Editing a nanobody against a cystatin domain of rat kininogen-1

Phe7 of the target, a cystatin domain of rat kininogen-1, presented an aromatic ring from an otherwise largely polar helical surface. The site also took in a strand, Leu29 to Val32, and loops bearing Trp64, Gln65 and the acidic Asp66 and Asp68.

Target sequence: CNDESLFQAVDTALKKYNAGLKSGNQFVLYQVTEGTKKDGSKTFYSFKYQIKEGNCSVQSGFAWQDCDFKDAEEAATGECTATLEKRRNNKFSIATQICNITPGK

Starting nanobody: EVQLVESGGGVVQPGGSLRLSCAASGFILFFTSVYWYRQAAGIERELIATIGWDGSLDYVDSVKGRFTISRDNSENTMYLQMNSLRAEDTGLYYCARGKGSKGSGYYWGQGTLVTVSS

Computed backbone of the complex, before any changes:
């Protein structure tokens, strides 16, 4: 099983999610819980992933990969479901993405 | 939880080769910058090689051209290929992952011993 394109799709989805945040901290990937590939006339990746609030501002310019998790009791957490279409050159377009965020304490 | 487990150390003659492995769990290696350090007796740990999450590679001069860091994302494992080994390469080899911009220090493995002797 080749997970590289799935991981690239997850990265694309999370970077898009973080880019849409107006303020606060970036979210950091915690784990990918489900992932499937559907080949046809187009290639789609559908997956579920869990995120946690990180310690880098959305304004910092850091990629989420350079951030660590905020303290567990304070960190917001999220459950996300996404479907992305694979384009040429390991690029993806987002077909759907829904994240449900639970605020930190 | 985050774990790093080194393996592949052993005794080898000068000029020989070894490949070290660093099996990662609790995080996805594809997305993470990871490091190799080594420690000789009586000396502080020395950073020797880095592979960035973006695929960038960096080596200290003393190992450049002899050591190659790589990773296998399907196995969630990082490797250090060590060629042309010298007596001064003897030491305990650790893989490490940083704790991000907020945290200080690293997550460390237990280390794997490399001995270069004739």

Numbering ran sequentially along each chain. Initially, the binder's CDR1 residues Ile28, Phe30 and Phe31 gathered around target Phe7, while its Trp53 (CDR2), Arg97 and Ser101 (CDR3) met the target's loops. All structures and changes in binding were computed, and none was checked by experiment. Each step edited the template, meaning the best binder so far.

Step 1. In short, p.Phe30Val probably weakened predicted binding. The binder's ring had rested against Glu4, Phe7 and Gln8 of the target helix, and the variant could not be placed reliably. Valine may have been too short to cover that surface. The template was kept.

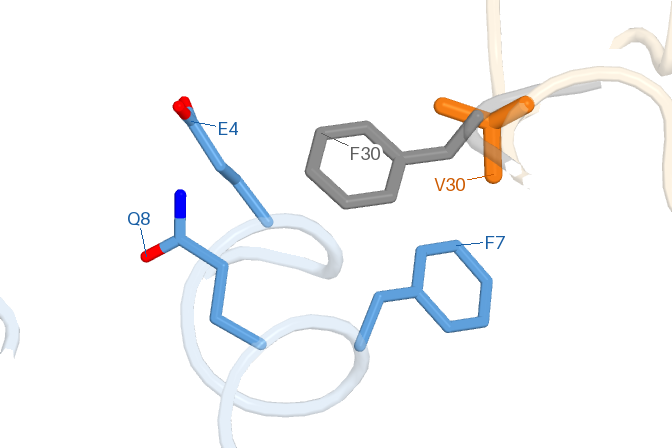
Binder edit p.Phe30Val is shown by target Glu4, Phe7 and Gln8, with the old side chain gray, the new orange and target residues blue. These views use one predicted model apiece and draw its polar contacts as dashes; a bond that most other predictions lack is treated as absent in the text.

Step 2. With p.Phe30Leu applied, predicted binding was reduced, and the edit was dropped. No dependable model of the complex emerged. Leucine is larger than valine and also hydrophobic, which suggested that the target helix favored a flat ring over aliphatic bulk.

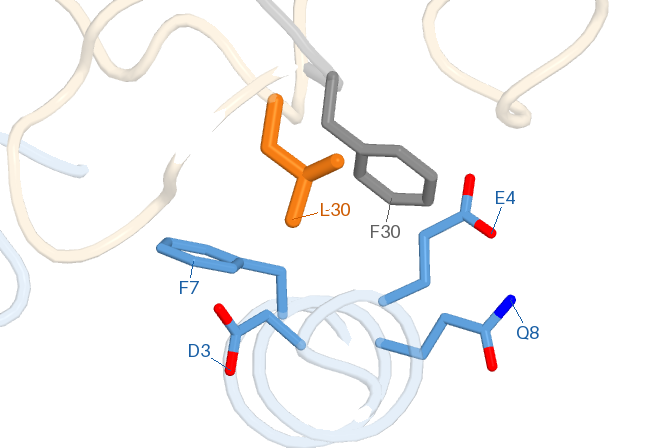
Binder edit p.Phe30Leu is shown by target Asp3, Glu4, Phe7 and Gln8.

Step 3. Carrying p.Trp53Glu, p.Lys99Tyr and p.Lys102Leu, the binder was expected to bind less readily. Its Trp53 had lain against target Ala63, Gln65 and Asp66, hydrogen bonding to the last, while both lysines had only grazed the target. The variant had no reliable placement, perhaps because added negative charge and lost positive charge suited the acidic loop poorly. The template stood.

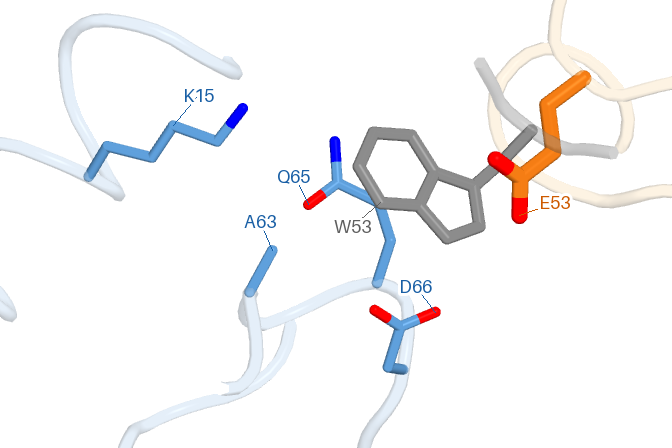
Binder edit p.Trp53Glu is shown by target Lys15, Ala63, Gln65 and Asp66.

Step 4. For p.Trp53Asn, p.Ser101Asn and p.Lys102His, the prediction was probably worse binding. The edits removed the binder's indole and the hydroxyl that had hydrogen bonded to target Asn55. Without a trustworthy structure, their effects could not be separated, and the set was discarded.

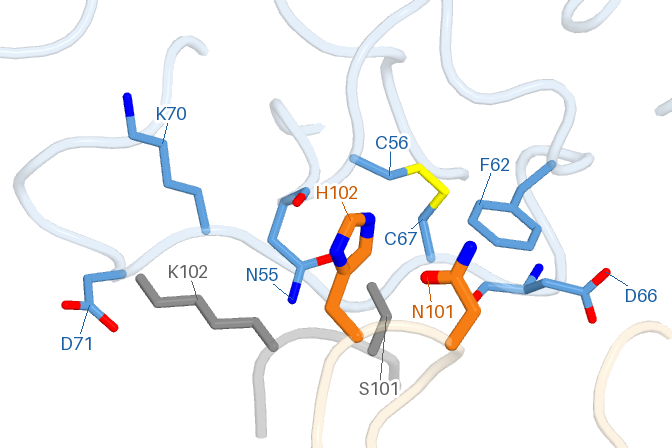
Binder edits p.Ser101Asn and p.Lys102His are shown by target Asn55, Asp66, Lys70 and Asp71.

Step 5. With p.Phe30Tyr, p.Phe31Leu and p.Lys99Arg applied, modelled binding fell. Binder Phe31 had nestled among target Phe7, Asp11, Leu29, Trp64 and Gln65, bridging helix, strand and loop. Leucine may have underfilled this space, but the complex was too uncertain to assign a cause. The template remained.

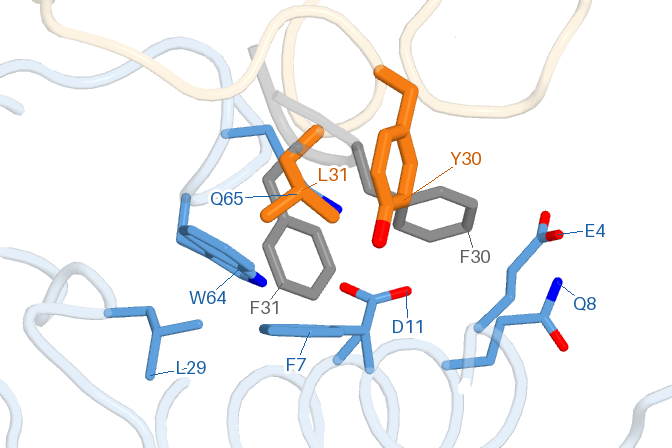
Binder edits p.Phe31Leu and p.Phe30Tyr are shown by target Glu4, Phe7, Leu29 and Trp64.

Step 6. The verdict on p.Phe31Val, p.Lys99His and p.Ser101Glu was worse predicted binding, and none was retained. No convincing arrangement was found. Shrinking binder residue 31 and bringing glutamate near the target's acidic loop were both plausible costs.

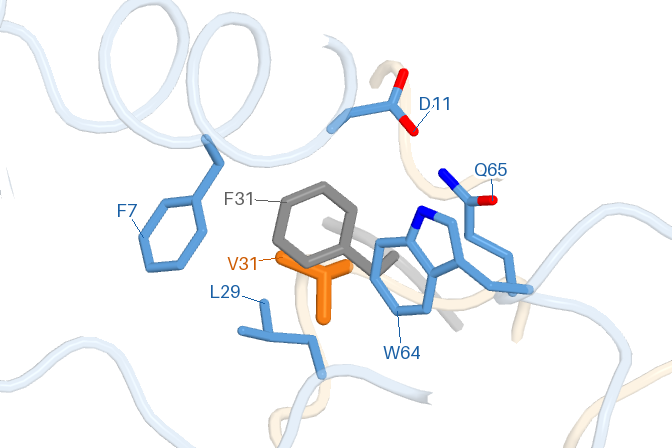
Binder edit p.Phe31Val is shown by target Phe7, Asp11, Leu29, Trp64 and Gln65.

Step 7. Given p.Phe30Met, p.Phe31Trp and p.Trp53Lys, the binder was predicted to bind less readily. Its aromatic contacts with helix and loop were altered together, leaving its position unresolved. Tryptophan may have crowded binder position 31, although losing the ring at 30 could have sufficed. The template was unchanged.

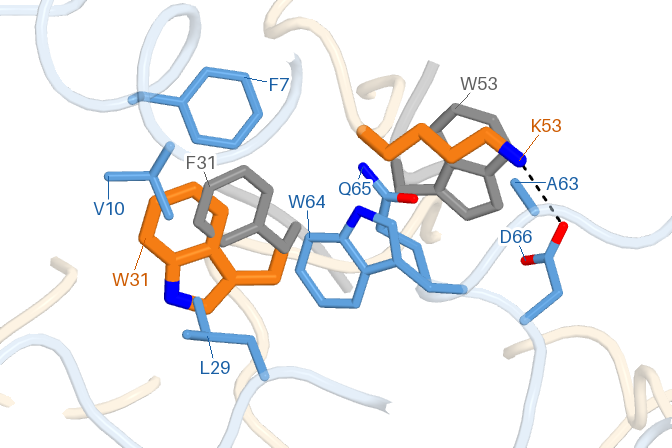
Binder edits p.Phe31Trp and p.Trp53Lys are shown by target Phe7, Leu29, Trp64 and Asp66.

Step 8. With p.Ser101Asn applied alone, predicted binding was enhanced, and the variant became the template. The serine's hydrogen bond to target Asn55 gave way to a glancing contact with target Asp66, and binder Phe31 lost contact with target Asp11. These contacts did not explain the gain. The result did suggest that the probable loss in step 4 involved the other edits.

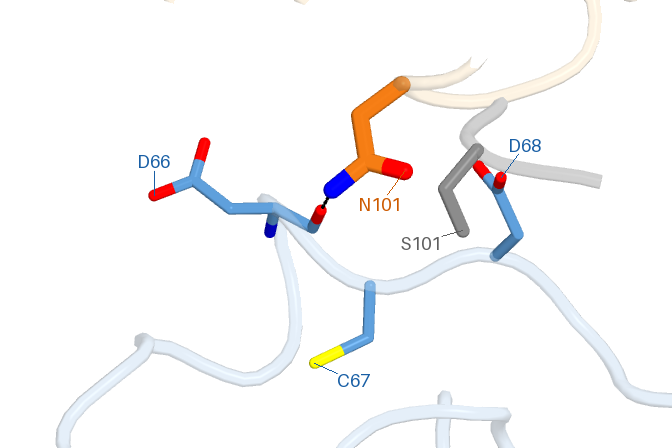
Binder edit p.Ser101Asn is shown by target Asp66, Cys67 and Asp68, with the old binder overlaid on the new pose.

Step 9. Bearing p.Trp53Thr, p.Gly100Lys and p.Asn101Ala, the binder was expected to bind more readily, and all were carried forward. Where its Gly100 had merely brushed target Asp68, Lys100 lay along target Asp66, Cys67 and Asp68. The lysine hydrogen bonded to the backbone of target Gln65 and, through its own backbone, to Asp68. Binder Ala101 formed a backbone-to-backbone hydrogen bond with target Asp66, and binder Phe31 regained target Asp11. Binder Thr53 made no lasting contact, so closer CDR3 pairing apparently outweighed the lost tryptophan, though no edit was isolated.

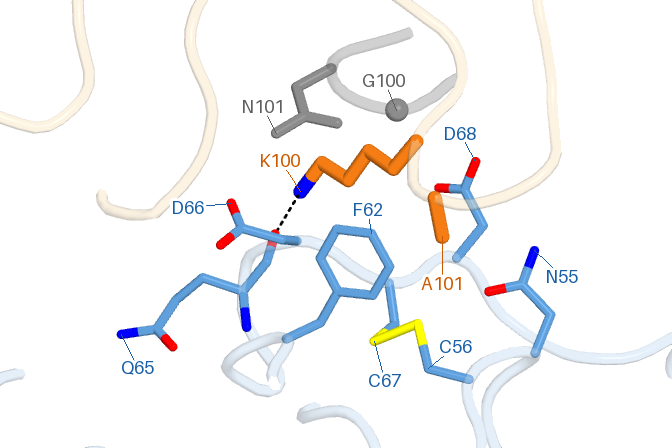
Binder edits p.Gly100Lys and p.Asn101Ala are shown by target Gln65 to Asp68, with the old binder overlaid on the new pose.

Step 10. In brief, p.Arg97Lys gave far worse predicted binding and was rejected. The arginine had formed a salt bridge with target Asp68, whereas the variant could not be positioned credibly. Since charge was preserved, arginine's reach and broad hydrogen-bonding guanidinium group likely mattered.

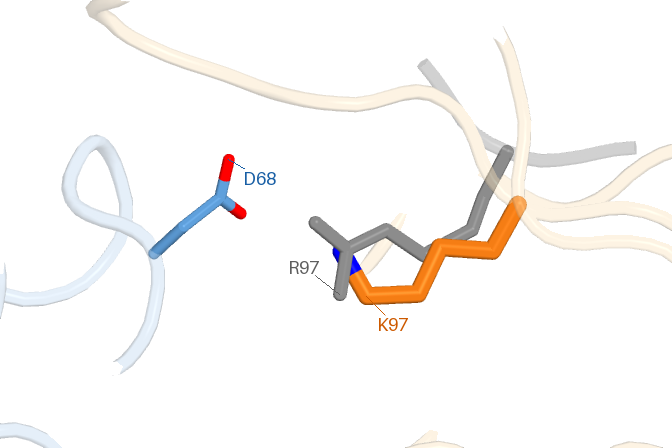
Binder edit p.Arg97Lys is shown by target Asp68.

Step 11. With p.Lys99Arg applied, computed binding was reduced. Either side chain only skimmed target Asp68. Elsewhere, binder Glu1 gained a salt bridge to target Lys52 and binder Ser74 engaged target Asn2, but binder Ile28 left target Phe7. That lost hydrophobic contact may have outweighed the peripheral gains. The template stood.

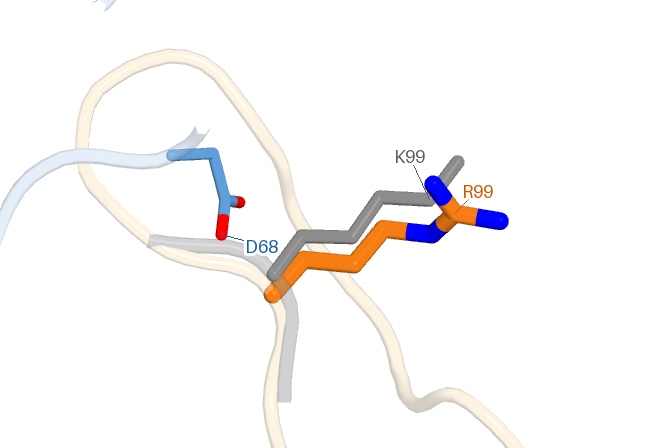
Binder edit p.Lys99Arg is shown by target Asp68.

Step 12. Carrying p.Phe30Tyr, the binder was predicted to bind about as before, so the template was kept. Tyrosine preserved packing against target Glu4 and Phe7 and added a hydrogen bond to Glu4. Binder Ile28 and Ser74 also reached target Gln31 and Asn2, respectively. The ring appeared to be the useful feature, since the extra contacts brought no evident benefit.

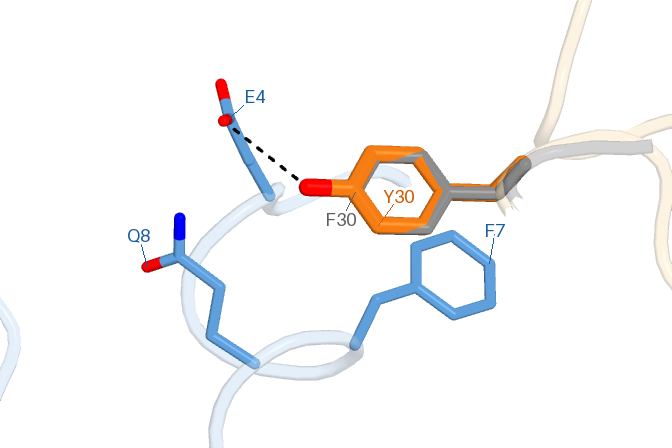
Binder edit p.Phe30Tyr is shown by target Glu4, Phe7 and Gln8.

Step 13. For p.Lys100Asn, the prediction was far worse binding, and lysine was retained. It had stretched along target Gln65 to Asp68, and without it no reliable complex was obtained. Short, neutral asparagine presumably supplied neither the reach nor the charge suited to this loop.

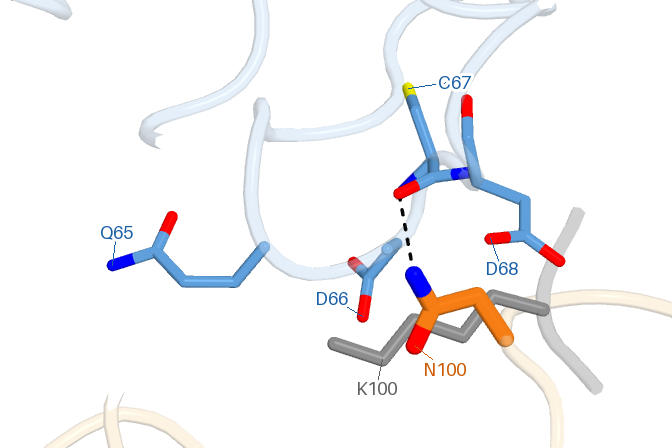
Binder edit p.Lys100Asn is shown by target Gln65, Asp66, Cys67 and Asp68.

Step 14. With p.Ile28Phe, p.Thr32Tyr and p.Lys99Arg applied, predicted binding declined, and the template remained. Binder Phe28 extended isoleucine's contacts with target Phe7 and Leu29 to Gln31 and Val32. Binder Tyr32 newly met target Gln65, and binder Arg99 formed a salt bridge with target Asp68. However, binder Phe31 lost its packing on target Gln65, while binder Lys100 lost its hydrogen bond there and its contact with target Cys67. The tyrosine may have displaced these interactions, and p.Lys99Arg had already been unfavorable alone.

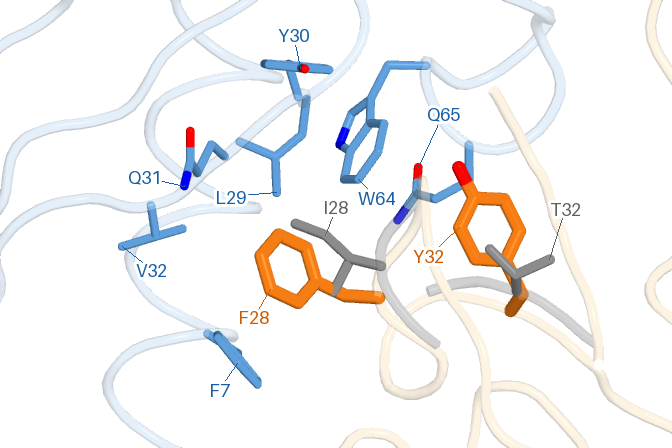
Binder edits p.Ile28Phe and p.Thr32Tyr are shown by target Phe7, Leu29 to Val32, Trp64 and Gln65.

Step 15. Given p.Phe30Met, p.Ala101Leu and p.Lys102Met, the binder was expected to bind far less readily, and the set was dropped. Its placement was uncertain. Possible causes included losing the ring against target Glu4 and Phe7, crowding the backbone bond to target Asp66, and removing a positive charge near target Asn55.

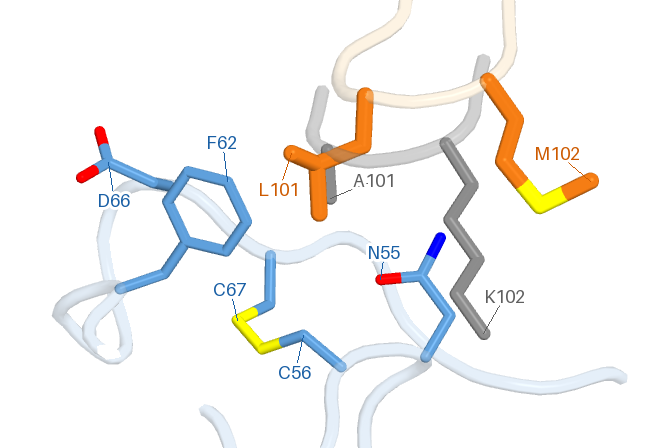
Binder edits p.Ala101Leu and p.Lys102Met are shown by target Asn55, Phe62 and Asp66.

Step 16. The verdict on p.Ile28Phe, p.Phe30Tyr and p.Asp58Asn was better predicted binding, making this the template. Binder Phe28 kept target Phe7 and Leu29 and spread onto target Tyr30, Gln31 and Val32. The binder's own Tyr30 stayed against target Glu4 and Phe7, while its Phe31 lost target Gln65. Binder residue 58 had no persistent contact before or after. Wider strand coverage was a plausible explanation, but p.Ile28Phe was never tested alone.

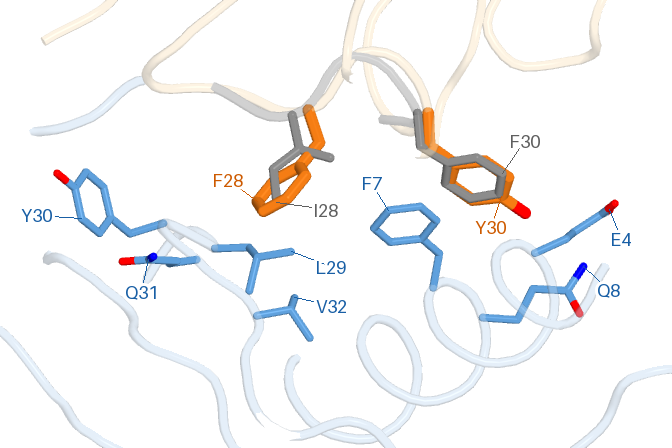
Binder edits p.Ile28Phe and p.Phe30Tyr are shown by target Glu4, Phe7 and Leu29 to Val32.

The step 16 design was the best overall, differing from the start by p.Ile28Phe, p.Phe30Tyr, p.Trp53Thr, p.Asp58Asn, p.Gly100Lys and p.Ser101Ala. Its predicted binding was far better than the starting nanobody's, and its interface was modelled with moderate confidence.

Final nanobody: EVQLVESGGGVVQPGGSLRLSCAASGFFLYFTSVYWYRQAAGIERELIATIGTDGSLNYVDSVKGRFTISRDNSENTMYLQMNSLRAEDTGLYYCARGKKAKGSGYYWGQGTLVTVSS

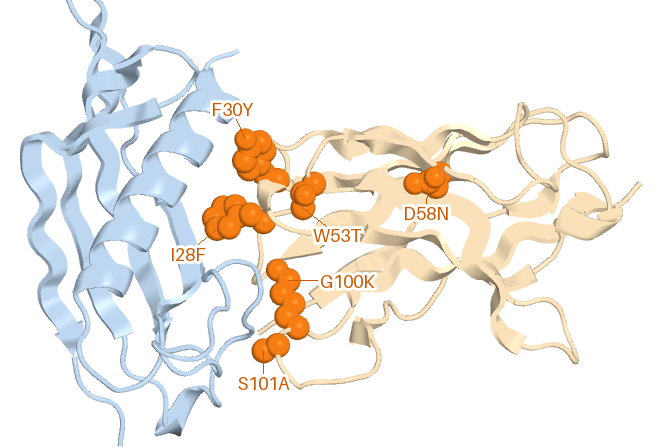
The final complex is shown with the target pale blue, the binder pale orange and side chains that differ from the start as orange spheres.

For this target, the predictions favored an aromatic CDR1 around target Phe7: phenylalanine at binder position 28 along the strand, phenylalanine or tyrosine at 30 against the helix, and phenylalanine at 31 beside target Leu29 and Trp64. Support at 28 and 31 came only from combined edits. In CDR3 they favored Arg97 paired with target Asp68, Lys100 along the acidic loop, and a compact residue such as alanine at 101, its backbone bonded to target Asp66. Binder Trp53 was dispensable in that setting. The predictions argued against aliphatic side chains at binder position 30, lysine at 97, arginine at 99 and asparagine at 100 and, more tentatively, against added negative charge facing the acidic loop.